# Side-chain changes in a minibinder against a MoaD/ThiS family protein

A phenylalanine stands out in the C-terminal tail of the target, a MoaD/ThiS family protein, as a lone aromatic ring among prolines, alanine and glycines. The binding site runs from this tail across neighboring strands, and the binder is a helical miniprotein of 84 residues.

Target sequence: MAMLIRYFAAASAATGIEEETLELERELTLGQLESLLGERHPGDAGSANRSTAGSGGPSGRIGGRRALSDVLTRCSFLRNGAATTDRSTVLAPTDSIDVLPPFAGG

Starting binder: SRMEREVRRLMKHLKRAARRYALFYVQMSKRGEIKEPFDVDFVLGQLRAEIEKKIPGLSEKKIKKMLKKLRKKLKKILKKFEAQ

In silico complex, binder last:
């Protein structure tokens, strides 16, 4: 069973992808999904000891990926096109989930 | 060309984004969770910033063409869902 996850704006930047599928054997809540996605996408800060991380290169701290868990804290979600805010909402393993962080207001 | 493919891919992504944000807004508005009208111009400004960031150097003419299409998409979606 595969759940489709679509990432937009800062979430797409944090993951480096626009979408992925997540293989699931059973239902999970929105809160559990947030935790699972955060674990899958820890960002560059979660990468230990990549020798160039502190060098100031474009892939360094400024250009590194944010942890998705930080992005998710303010996200809105659509479950199969329906606005979904309650973290206890049960998701089917075949649902499509859109991750919509607020736009960076500047 | 590579540029044309990048623009097409980005435009597809931006249309998907515009639809999702509008859909979320309309549903929350109907639930009483959002009281303000949808700010189309603010969203288009944010989409313009994404275009400039992802394809630096894209001409002003092309950016305006993309934003005109995105504005039409947003207005159509909002009208459709607000009428329900």
């Amino acid at each position: 069973m595969a759940m489709l996850i679509r990432y937009f704006a800062a979430a797409s930047a944090a993951t480096g992808i626009e979408e992925e599928t997540l293989e699931l054997e059973r239902e999970l809540t929105l809160g559990q999904l947030e935790s699972l996605l955060g674990e899958r996408h820890p960002g560059d800060a979660g990468s230990a000891n990549r020798s160039t991380a502190g060098s100031g290169g474009p892939s360094g701290r400024i250009g590194g990926r944010r942890a998705l868990s930080d992005v998710l804290t303010r996200c809105s979600f659509l479950r199969n096109g329906a606005a979904t805010t309650d973290r206890s909402t049960v998701l089917a393993p075949t649902d499509s989930i859109d991750v919509l962080p607020p736009f960076a207001g500047g | 060309s590579r540029m044309e493919r990048e623009v097409r891919r980005l435009m597809k992504h931006l249309k998907r984004a515009a639809r999702r944000y509008a859909l979320f807004y309309v549903q929350m508005s109907k639930r009483g969770e959002i009281k303000e009208p949808f700010d189309v111009d603010f969203v288009l400004g944010q989409l313009r910033a994404e275009i400039e960031k992802k394809i630096p150097g894209l001409s002003e003419k092309k950016i305006k063409k993309m934003l005109k299409k995105l504005r039409k998409k947003l207005k159509k979606i909002l009208k459709k869902f607000e009428a329900q």

All structures and binding effects here are computed, not measured. Each design is built on and compared with the baseline, the best design so far. Mutations are always in the binder.

## Design 1: R20L

Binder R20, in helix 1, lies against target F8, L78 and L100 and forms a salt bridge with D98, close to the like-charged R6. Against the target, the R20L form is predicted to perform better than the starting baseline. Leucine still touches F8, L78, D98 and L100. Removing a charge from this largely nonpolar patch beside R6 probably outweighs the lost salt bridge. R20L is carried forward.

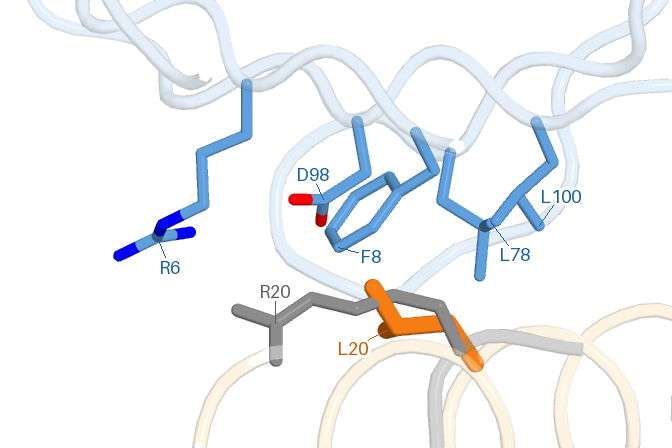
R20L, with the old side chain in gray, the new one in orange, and target R6, F8, L78, D98 and L100 in blue. Here and below, any dashes link polar atoms that lie close in one sampled model; the text goes by what most predictions agree on, which may be fewer bonds.

## Design 2: F24D

Binder F24, in helix 1, rests on target S76, F77, L78, A83 and F103. Predicted binding under F24D is severely impaired. Aspartate hydrogen-bonds to S76 and touches L100, but the ring's broad contact is gone, and burying a carboxylate here is likely costly. F24 stays.

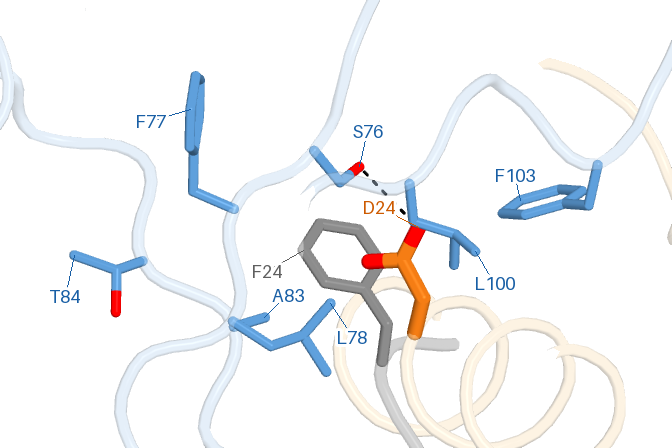
F24D among target S76, F77, L78, A83, L100 and F103.

## Design 3: F38V

Binder F38 reaches from a loop to target F103. In the model, F38V seems strongly unfavorable to binding. Valine still meets F103, so the short side chain may simply cover that ring less well. F38 stays.

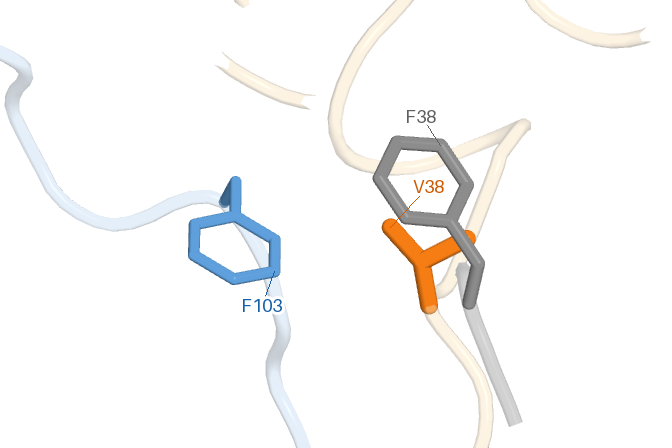
F38V beside target F103.

## Design 4: K54V

Binder K54, in helix 2, hydrogen-bonds to target S12 and forms a salt bridge with E18. Modeling suggests that, upon K54V, the binder loses much of its affinity. Valine makes no lasting contact with the target, presumably lacking both the reach and the charge. The baseline is unchanged.

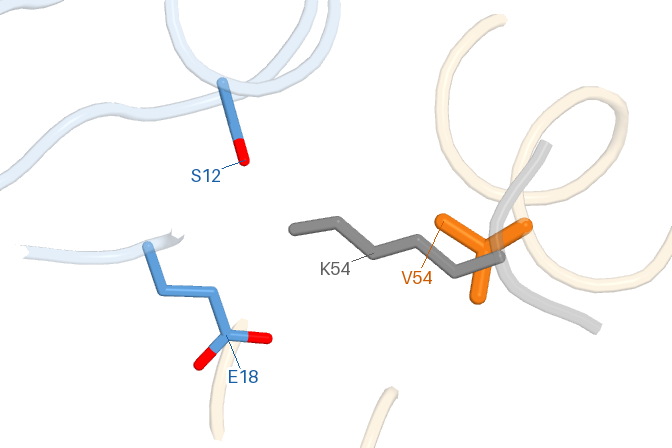
K54V with target S12 and E18.

## Design 5: K54H

The same lysine, partner of target S12 and E18, now becomes histidine. The predicted affinity conferred by K54H trails far behind that of the baseline. Histidine only grazes S12 and, being shorter and mostly neutral, probably cannot replace the salt bridge. K54 stays.

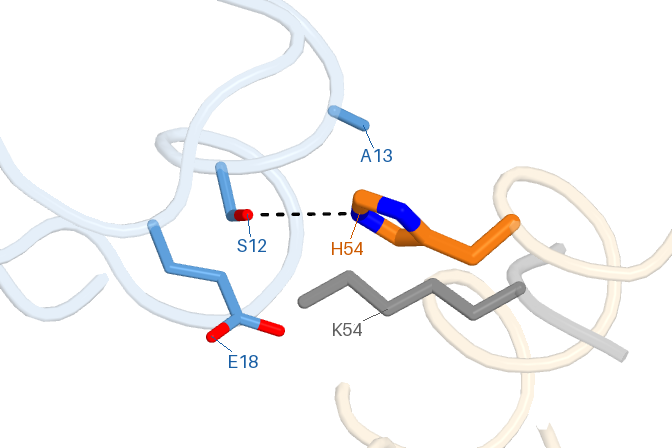
K54H with target S12, A13 and E18.

## Design 6: L20F and M28E

In helix 1, binder L20 contacts target F8, L78, D98 and L100, while binder M28 contacts target A83 and T85. The doubly mutated form is predicted to perform far worse than the baseline. The model cannot place this binder reliably, so its contacts are unknown. Crowding by the ring, the new charge, or both could be responsible. Neither mutation is kept.

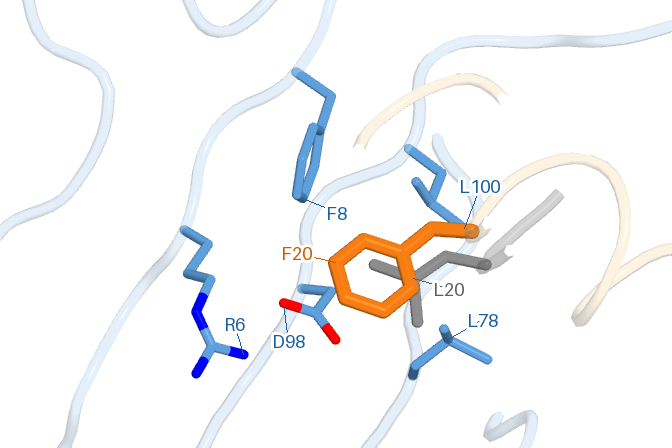
L20F with target R6, F8, L78, D98 and L100.

## Design 7: L20Y

Binder L20, seated on target F8, L78, D98 and L100, now changes alone. Computed binding under L20Y is greatly impaired. Tyrosine meets the same residues, but binder L23 loses target L78, and binder F24 and Y25 lose target F103. The larger side chain may push helix 1 out of position. L20 stays.

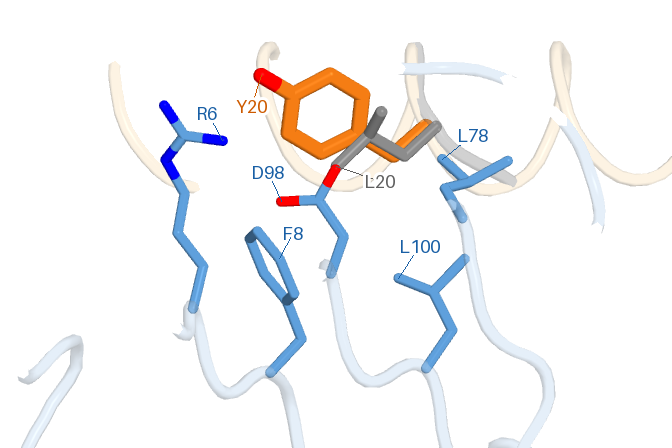
L20Y with target R6, F8, L78, D98 and L100.

## Design 8: R16W and F42S

Binder R16, in helix 1, touches target F8 near the positive R6. Binder F42, in helix 2, lines the target's tail from P102 to G105. Placed in the baseline, the pair seems highly unfavorable to predicted binding. Tryptophan lies against R6 and F8, while serine only brushes F103 and A104. Lost coverage of the tail is a plausible cause, though the two effects cannot be separated. Both are dropped.

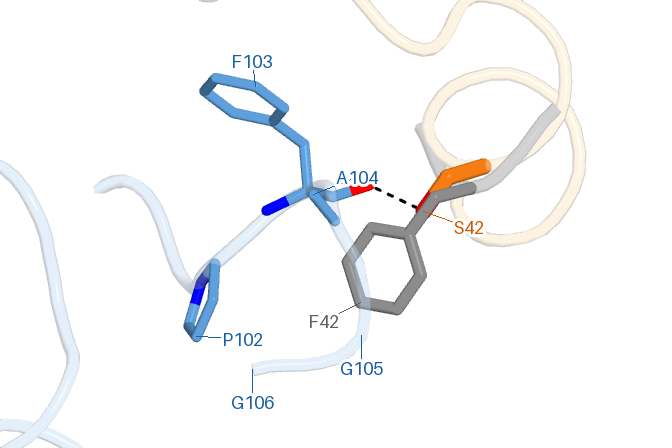
F42S along target P102 to G106.

## Design 9: K53R and I77A

Binder K53, in helix 2, scarcely reaches target A13, and binder I77, in helix 3, has no persistent target contact. Modeling suggests that, with both mutations, the binder gains affinity. Arginine rests against A13 and hydrogen-bonds to target S12, while the alanine makes no stable contact. Arginine's longer reach may explain the gain, but an indirect effect of I77A remains possible. Both join the baseline.

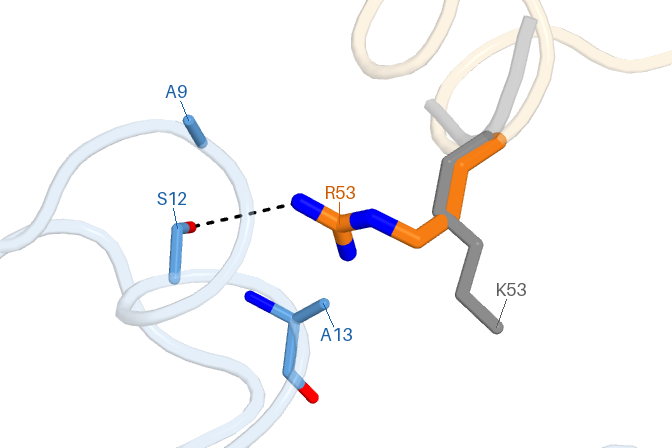
K53R with target A9, S12 and A13.

## Design 10: L23Y and F24Y

In helix 1, binder L23 touches target L78 and G81, and binder F24 covers target S76, F77, L78, A83 and F103. The expected affinity with the two tyrosines falls far below that of the baseline. Y23 loses G81, Y24 loses F77, and binder Q27 gives up its hydrogen bond to the G81 backbone. Added bulk or polarity at either position may disturb the fit. Neither is kept.

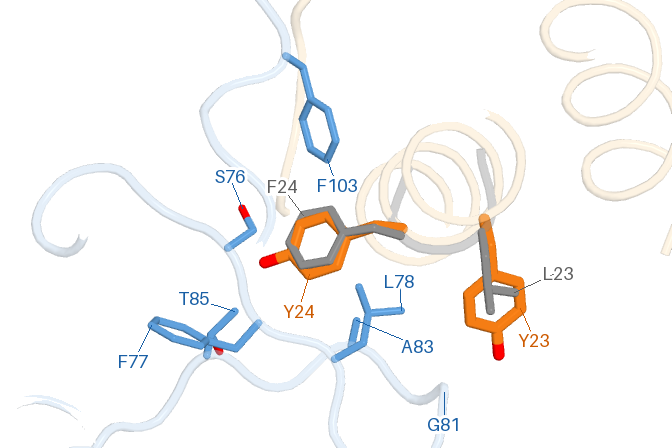
L23Y and F24Y with target S76, F77, L78, G81, A83 and F103.

## Design 11: Y21R

Binder Y21, in helix 1, contacts target L100, P101 and F103 and hydrogen-bonds to the P101 backbone. The Y21R form is predicted to perform on a par with the baseline. Arginine keeps these neighbors and bonds to the backbone of target P102 instead, suggesting that its aliphatic stem can stand in for the ring. Y21R is not adopted.

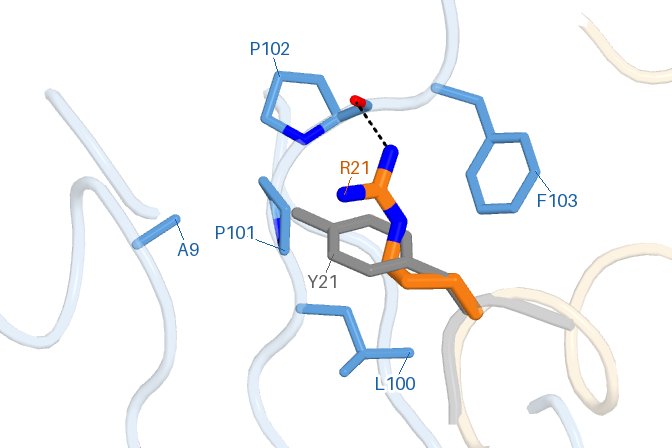
Y21R with target A9 and L100 to F103.

## Design 12: F24V and F42L

Binder F24 sits on the patch around target L78, and binder F42 now meets target F103, A104 and G105. Modeled binding under the pair is impaired. Valine loses target S76 and F77 but picks up L100, while leucine contacts P102 and F103. Smaller nonpolar side chains probably replace the rings only in part, though the share of each is unknown. Both phenylalanines stay.

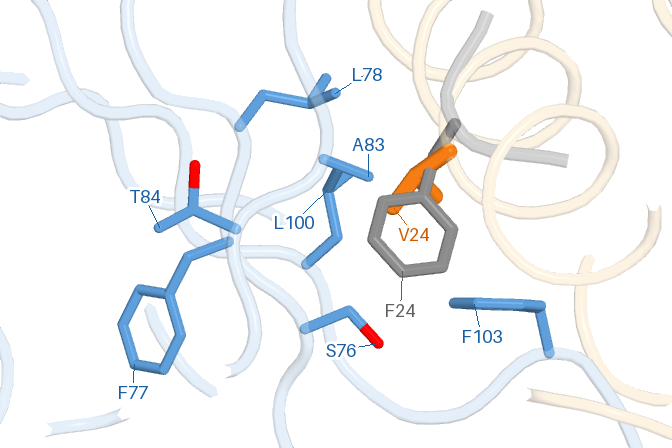
F24V with target S76, F77, L78, A83, L100 and F103.

## Design 13: E33Q

Binder E33, in a loop, makes glancing contact with target T85. E33Q seems inconsequential for predicted binding. Glutamine is just as peripheral, so the charge here likely matters little. The baseline is unchanged.

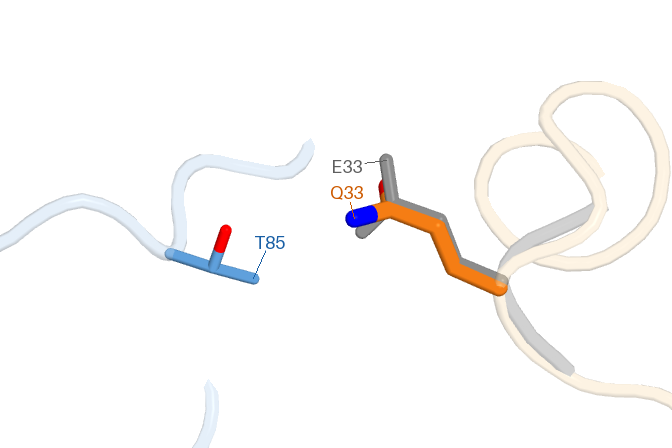
E33Q near target T85.

## Design 14: H13E and E50L

Binder H13, in helix 1, touches target F8 and hydrogen-bonds to E18. Binder E50, in helix 2, bonds to the backbone of target A9 and lies near the like-charged E18. Modeling suggests a large loss of affinity upon these mutations. E13 now puts a negative charge beside E18, L50 touches A9 without the hydrogen bond, and binder R53 and K54 lose their bonds to target S12. Repulsion and lost hydrogen bonds may both contribute. Neither mutation is kept.

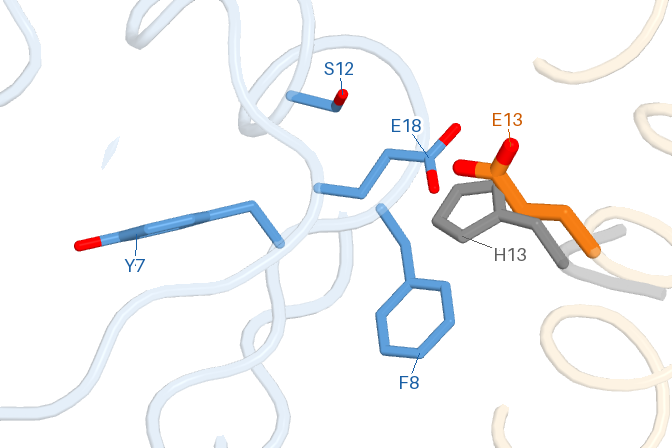
H13E with target Y7, F8, S12 and E18.

## Design 15: L10A

Binder L10, in helix 1, only skims target E18. The computed affinity with L10A about equals that of the baseline. Alanine has no regular target contact. The hydrogen bonds from binder H13 to target E18 and binder K54 to target S12 also disappear, suggesting that neither is essential. L10 stays.

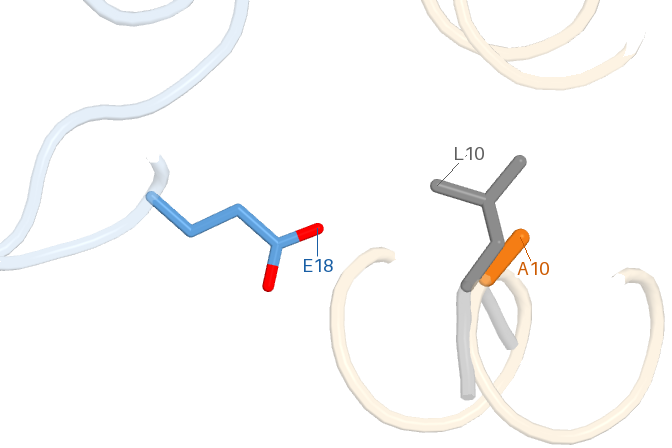
L10A near target E18.

## Design 16: Y21I

Binder Y21 lies against target L100, P101 and F103, with a hydrogen bond to the P101 backbone. The Y21I form is predicted to perform better than the baseline. Isoleucine keeps these neighbors without the bond. Binder F24 gains target T85 and binder E36 gains target F103 and A104, although binder F42 loses F103. A compact nonpolar side chain may let the tail settle more favorably. Y21I is carried forward.

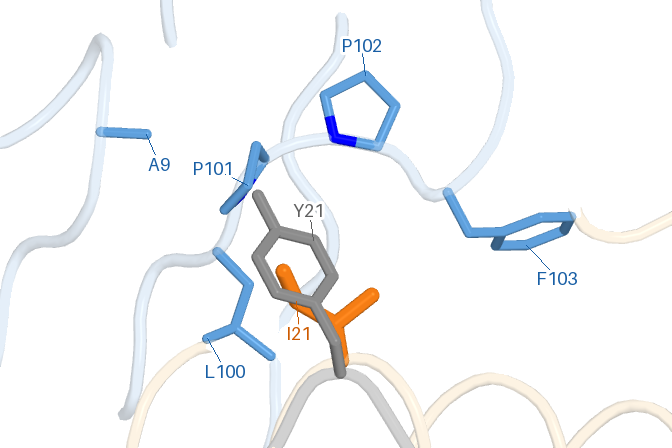
Y21I with target A9 and L100 to F103.

## The binder with R20L, Y21I, K53R and I77A

This combination is the best of the series, with predicted binding far better than that of the start.

Final binder: SRMEREVRRLMKHLKRAARLIALFYVQMSKRGEIKEPFDVDFVLGQLRAEIERKIPGLSEKKIKKMLKKLRKKLKKALKKFEAQ

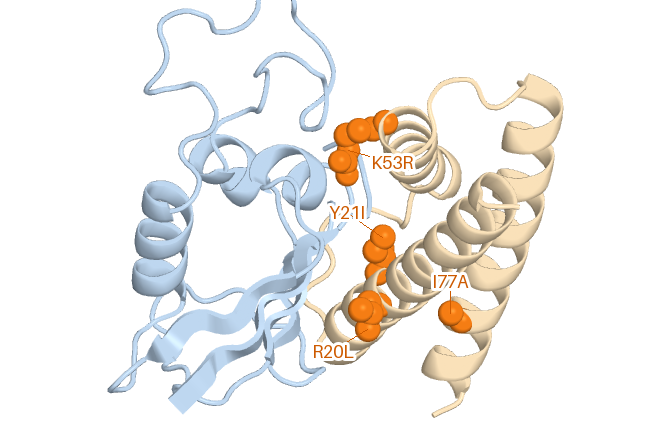
The whole final complex, with the target in pale blue, the binder in pale orange and the side chains that differ from the start as orange spheres.

## What this target wants from a binder

The predictions favor a nonpolar face on helix 1 over target F8, L78 and L100, with size matched to each position. Leucine outranks arginine and tyrosine at binder position 20, isoleucine outranks the same two at 21, and every design that replaces F24 falls behind. Along the target's tail, they favor an aromatic ring at binder position 38 against F103, and probably another at 42, although that position changes only in paired mutations.

At the polar edge, the models favor long, positive side chains: binder K54 for target E18 and, less certainly, binder R53 for target S12 and A13. Binder positions 10 and 33 tolerate the substitutions tried. The predictions argue against a bulky ring at 20, a carboxylate at 24, a small side chain at 38, a shorter neutral one at 54 and, tentatively, an acid at 13 facing target E18.